# A nanobody against a phosphotransferase EIIB domain

The starting design is a 114-residue nanobody that sits across helices and neighbouring loops of its target, a phosphotransferase system EIIB component type 2/3 domain-containing protein from Eubacteriales.

Target: MLKIIVVCGMGLGSSHYISMNVIDILKSHEIHANVENCDLLSAFSKEGHIFIGADYFMEQLEDQPFKVCLDDLFDKEELEKKLLEAVDSFYESN

Starting design: QVQLVETGGGLVQPGGSLRLSCTASGFISPRQLMTWYRQAPGKQRELVAVILAIPGYTNYTDSVRGRFTISRDNTKNMVYLQMNSLKPEDTAVYYCNVYRNDSWGQGTQVTVSS

Numbering is sequential along each chain, with no antibody scheme applied. All structures here are computed, so every effect on binding is a prediction rather than a measurement.

The binder's CDR2 lies against a largely hydrophobic surface that includes target L40, L41, Y56 and F57, and it hydrogen-bonds to target D39. Binder L33 and Y99 meet target F44, while binder R31 and R100 reach acidic residues. Each variant makes one substitution in the incumbent, the best design so far.

## CDR1 and CDR2 around target F44 and L41

What verdict would you give L33S for predicted binding? Very unfavourable; binding falls sharply. Binder L33 rests against target F44, and with serine the complex has no reliable pose. A small polar group is probably a poor partner for that ring.

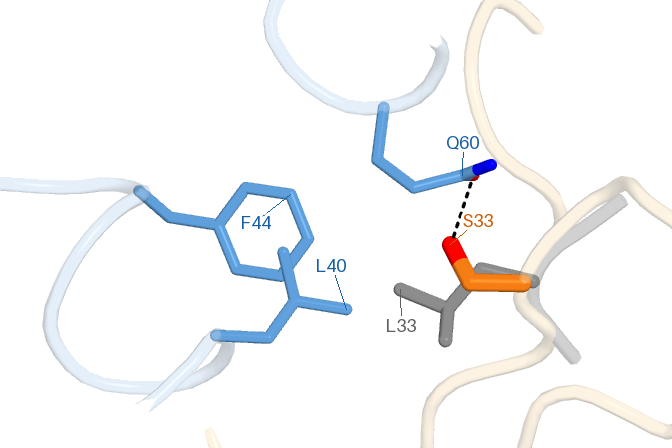
L33S near target L40, F44 and Q60, with the old side chain gray, the new one orange and target residues blue. Only one of the repeated predictions is pictured each time, with dashes for its possible hydrogen bonds; a bond that most other predictions lack is treated as absent in the text.

Is the V50L variant predicted to bind more tightly than the incumbent? No, far more weakly. Binder V50 only grazes target L41, yet the longer leucine leaves the placement uncertain. There may be little spare room here.

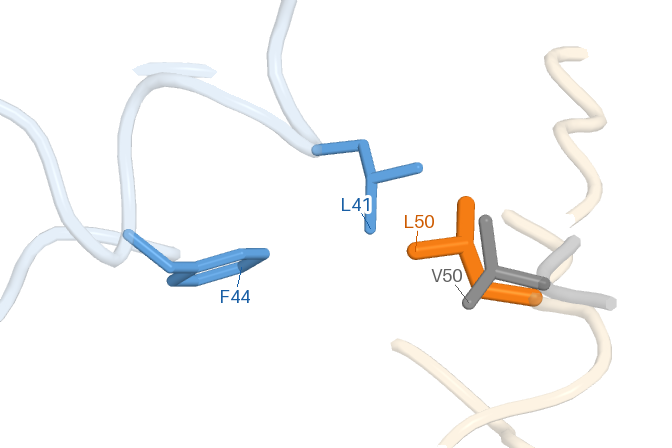
V50L near target L41 and F44.

Is N59G expected to make a stronger or weaker binder? Stronger, and it becomes the incumbent. Binder N59 hydrogen-bonds to target D39 and leans on target L41, whereas glycine only brushes them. Lost contacts cannot explain a gain, but removing the side chain may relieve crowding.

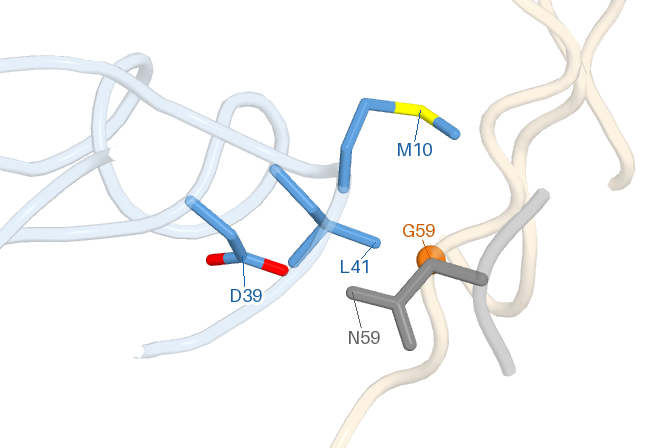
N59G near target M10, D39 and L41.

Which way does modelled binding move with G56N? Steeply downward. Binder G56 has no lasting contact with the target, yet asparagine yields no dependable pose. Contacts offer no explanation; the CDR2 loop may need a backbone shape that glycine adopts most easily.

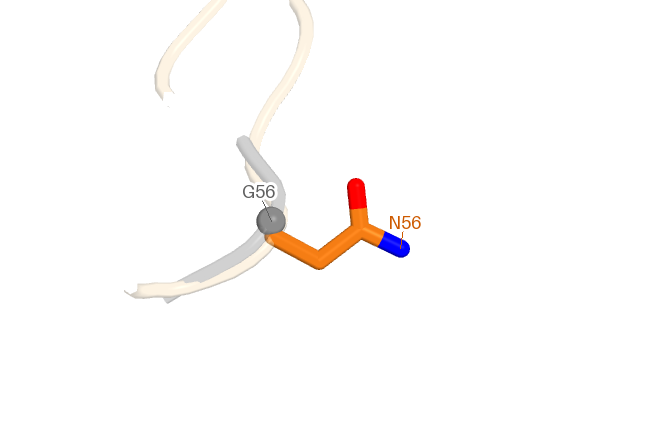
G56N, with no target residue close enough to draw.

## The acidic edge and the CDR2 loop

Does R100M leave predicted affinity intact? No, it drops heavily. Binder R100, in CDR3, lies against target E62 and forms salt bridges with E62 and D63. Methionine is long but uncharged, and no convincing pose emerges, suggesting that length cannot replace charge.

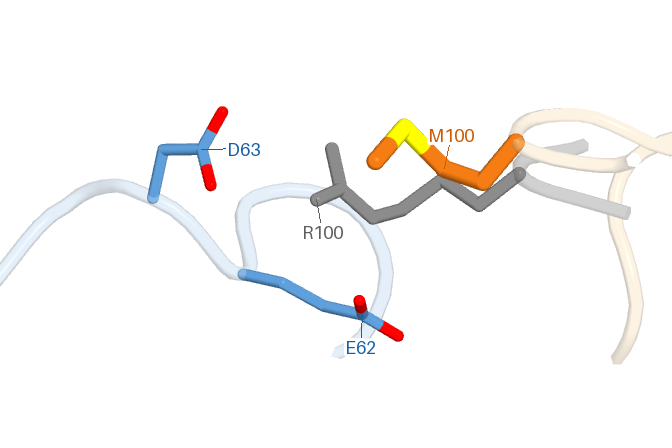
R100M near target E62 and D63.

How would you judge G56D for predicted binding? Strongly unfavourable. Aspartate, like asparagine, replaces a glycine with no steady target contact and leaves the pose unresolved. Neutral and charged replacements fare alike, which points toward loop geometry.

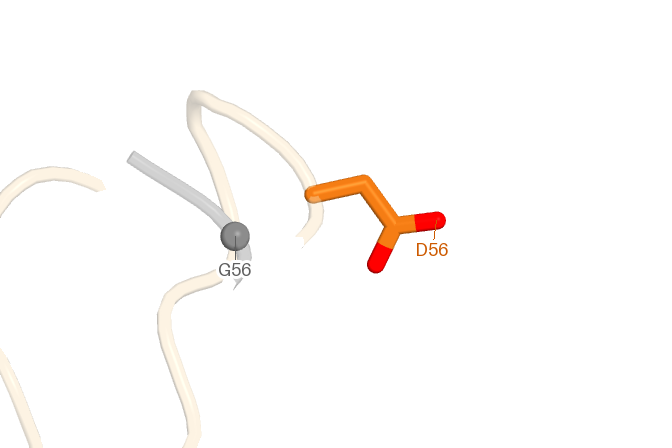
G56D, with no target residue close enough to draw.

Does the R100N variant bind more tightly in the model? No; binding is weaker. Asparagine hydrogen-bonds to target E62 but gives up the salt bridges to E62 and D63. This softens the loss compared with methionine, but a neutral bond seems only a partial substitute.

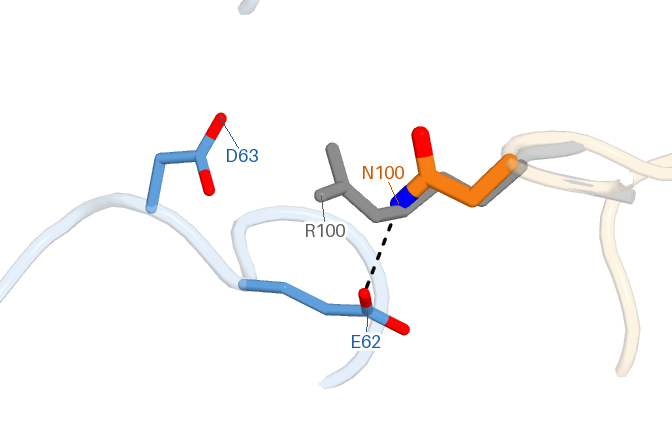
R100N near target E62 and D63.

Is R100Y predicted to be stronger or weaker than the incumbent? Much weaker. Tyrosine lies against target E62 and hydrogen-bonds to the backbone of target Q60 and E62, while binder Y57 gains a bond to the target L40 backbone. These additions apparently cannot offset the missing salt bridges, and arginine stays.

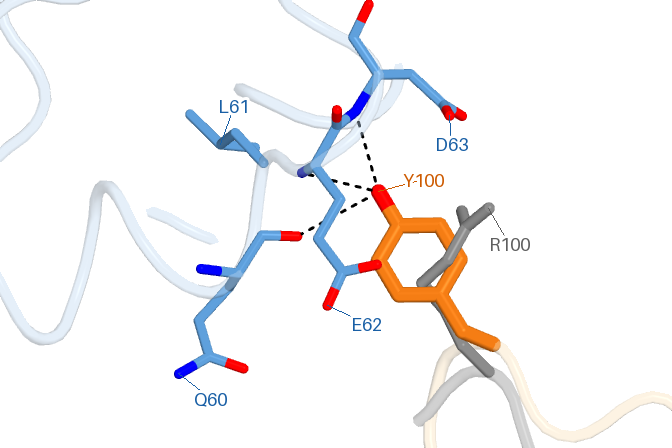
R100Y near target Q60, L61, E62 and D63.

## Around target L41, D55 and E59

In which direction does V50S shift computed binding? Far downward. In the incumbent, binder V50 nestles against target L41; serine produces no trustworthy pose. Taken with V50L, this suggests that the position needs both valine's compact shape and its nonpolar surface.

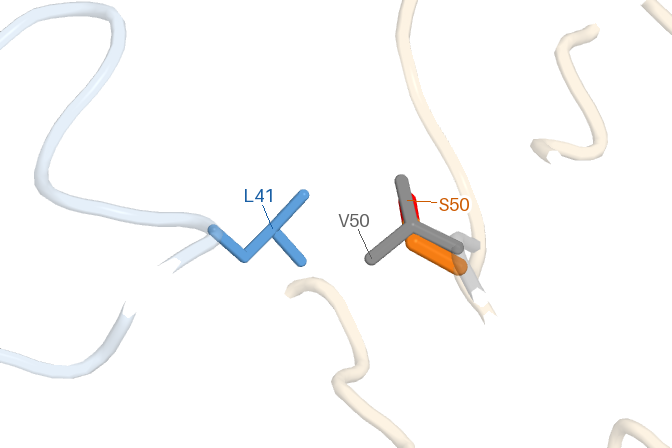
V50S near target L41.

Is predicted affinity preserved with G59I? No, it falls a long way. Binder G59 just skims target D39 and L41, and isoleucine prevents a clear placement. Its branched side chain plausibly crowds them.

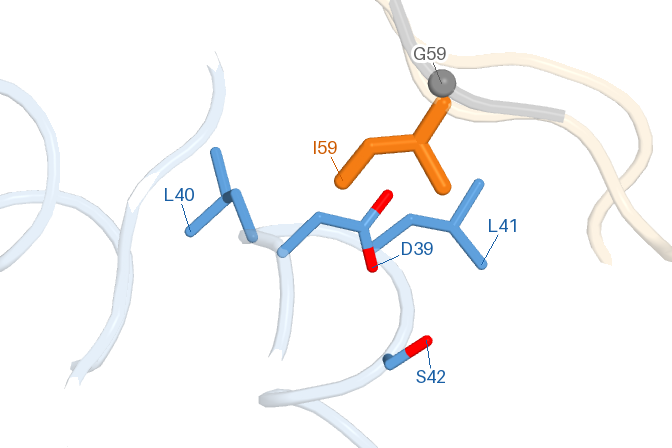
G59I laid onto the earlier design's pose, near target D39, L40, L41 and S42.

What is the predicted verdict on R31Q? Highly unfavourable. Binder R31 forms salt bridges with target D55 and E59, lies along target Y56 and makes a backbone hydrogen bond with target Q60. The glutamine variant has no reliable pose, probably because a shorter, neutral side chain cannot hold the acidic pair.

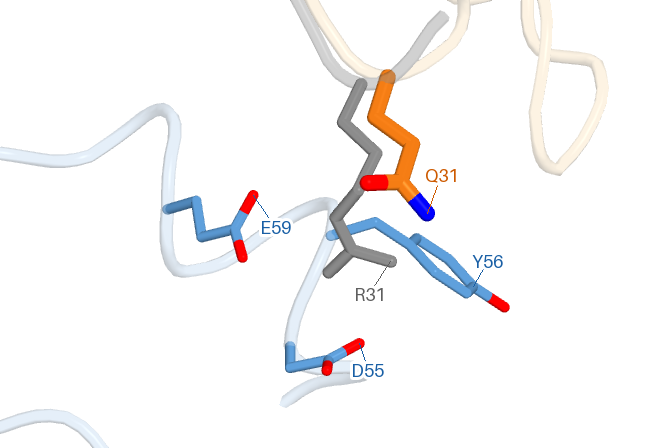
R31Q laid onto the earlier design's pose, near target D55, Y56 and E59.

Is G59L expected to tighten binding? No, it weakens it greatly. Glycine's light touch on target D39 and L41 gives way to an unsettled complex. Leucine branches farther from the backbone than isoleucine but fares similarly, so bulk is the likelier problem.

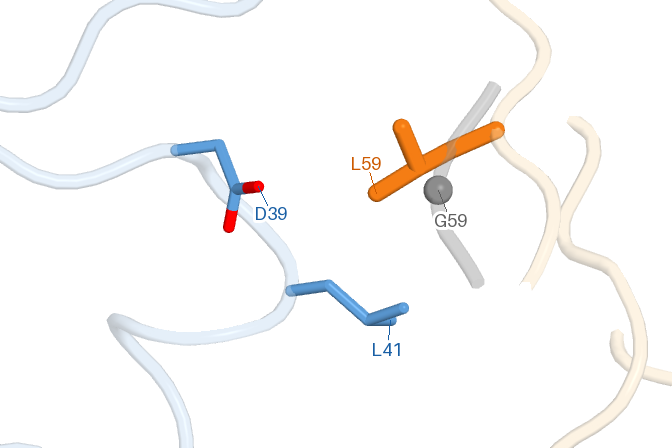
G59L near target D39 and L41.

## The target's aromatic residues and the D39 loop

Does P55A give a stronger or weaker binder in the model? Stronger, and it joins N59G in the incumbent. Alanine keeps proline's packing against target Y56 and F57. Binder I54 picks up contact with target Y56 as binder R31 loses it. Removing the proline ring may let CDR2 settle better, though so modest a rearrangement does not establish the cause.

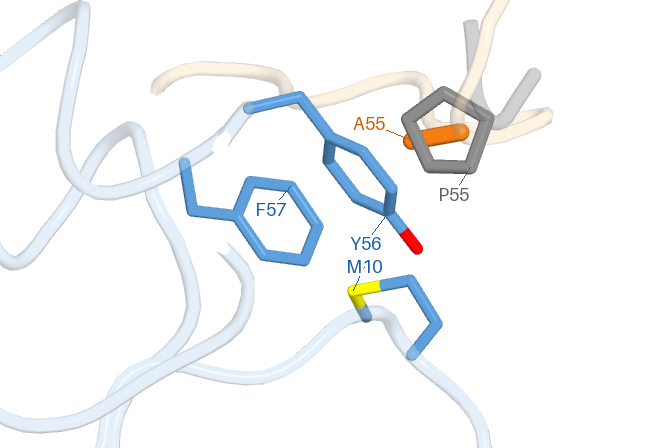
P55A near target M10, Y56 and F57.

Which way does predicted binding go with Y99S? Neither way appreciably, so the incumbent keeps its tyrosine. Binder Y99 rests on target F44, while serine makes no lasting contact. Binder R100 now meets F44 but loses its salt bridge to target E62, and binder L33 loses contact with target L40. The arginine may partly cover for the missing ring.

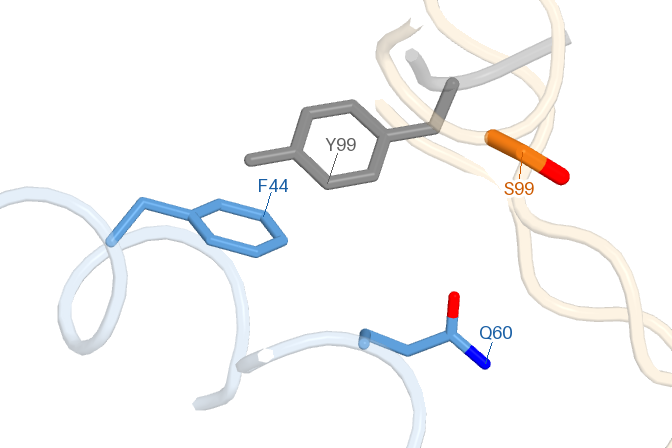
Y99S near target F44 and Q60.

Does Y57W keep the expected affinity intact? No, it drops substantially. Binder Y57 packs against target D39, L40 and F57 and hydrogen-bonds to D39 and the target L41 backbone. Tryptophan spreads onto target G9 and L41 as well, but trades those hydrogen bonds for one to the G9 backbone. Broader contact seems not to repay the trade.

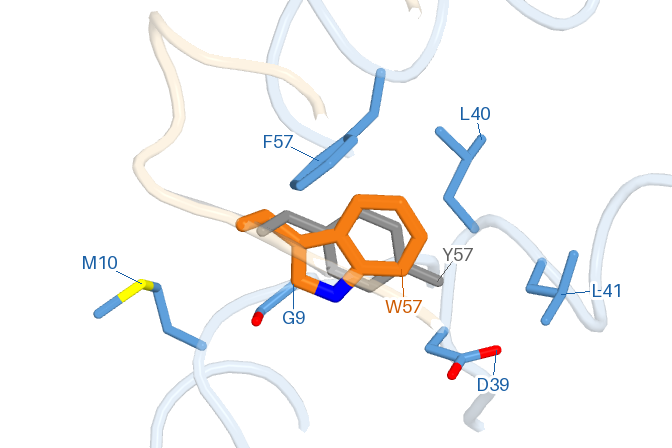
Y57W near target G9, M10, D39, L40, L41 and F57.

What verdict does Y57F earn for modelled binding? Very unfavourable. Phenylalanine still packs against target D39, L40 and F57, but the hydrogen bonds to D39 and the target L41 backbone vanish, and binder L47 loses contact with L41. Only a hydroxyl has been removed, which strongly suggests that this group anchors the loop.

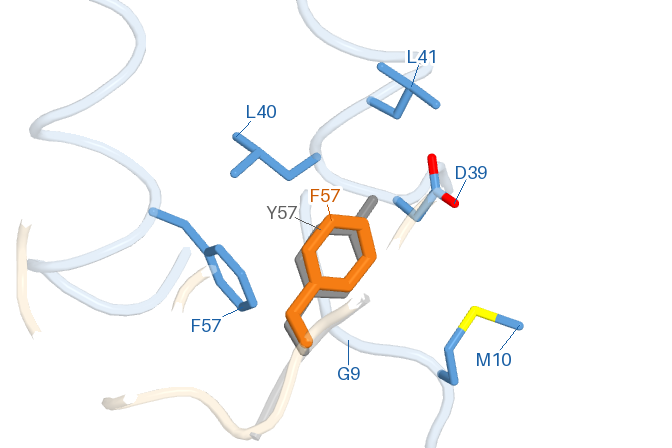
Y57F near target G9, M10, D39, L40, L41 and F57.

Is the L52S variant predicted to bind more tightly? No; binding is far weaker. Binder L52 sits against target Y56 and F57, and serine leaves no credible pose. Those rings probably need a sizeable nonpolar partner here.

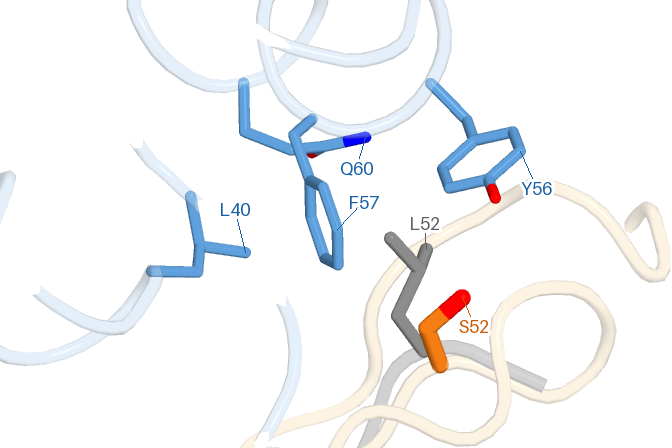
L52S laid onto the earlier design's pose, near target L40, Y56, F57 and Q60.

Is G59M computed to be stronger or weaker than the incumbent? Much weaker. Where glycine now only grazes target L41, methionine presses against both D39 and L41, and binder Y57 loses its packing on D39. Even a flexible side chain appears to intrude, consistent with the other residues tried here.

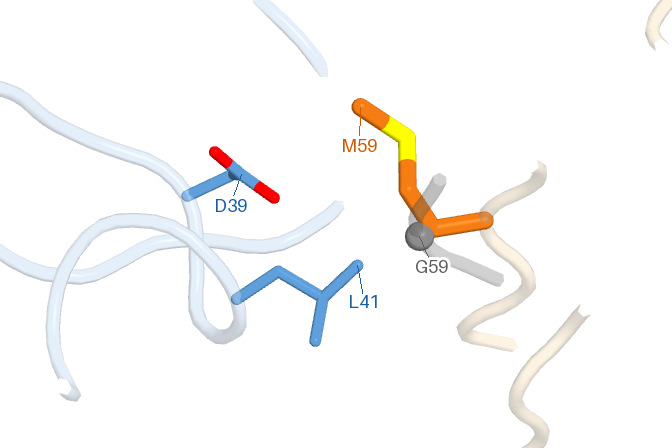
G59M near target D39 and L41.

## The complex as a whole

The best design is P55A/N59G. It is predicted to bind far better than the starting design, although its modelled interface carries only moderate confidence.

Final design: QVQLVETGGGLVQPGGSLRLSCTASGFISPRQLMTWYRQAPGKQRELVAVILAIAGYTGYTDSVRGRFTISRDNTKNMVYLQMNSLKPEDTAVYYCNVYRNDSWGQGTQVTVSS

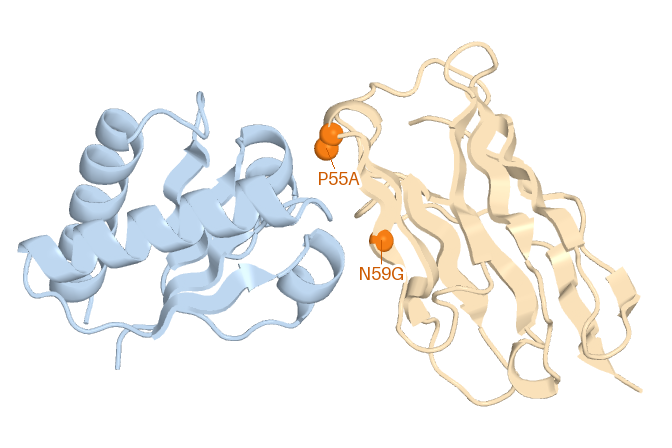
The whole final complex, with the target pale blue, the binder pale orange and the changes P55A and N59G as orange spheres.

## What this target wants from a binder

The predictions favour a closely fitted hydrophobic centre. Binder L33 covers target L40 and F44, V50 meets target L41, and L52 lies against target Y56 and F57. They argue against serine at any of these binder positions, and against leucine at 50. Binder L47 and I54 add packing but have not been varied.

Among the polar contacts, the models prefer tyrosine at binder position 57, for its hydrogen bonds to target D39 and the L41 backbone, over phenylalanine or tryptophan. They also favour arginine at 31, facing target D55 and E59, and at 100, facing target E62 and D63. Every neutral replacement tried at these two positions lowers predicted binding, while binder position 99 tolerates serine.

Elsewhere in CDR2, the predictions favour small residues: alanine at 55 and glycine at 56 and 59. They weigh most heavily against asparagine or aspartate at 56 and bulky side chains at 59, even when the extra bulk adds contact with the target.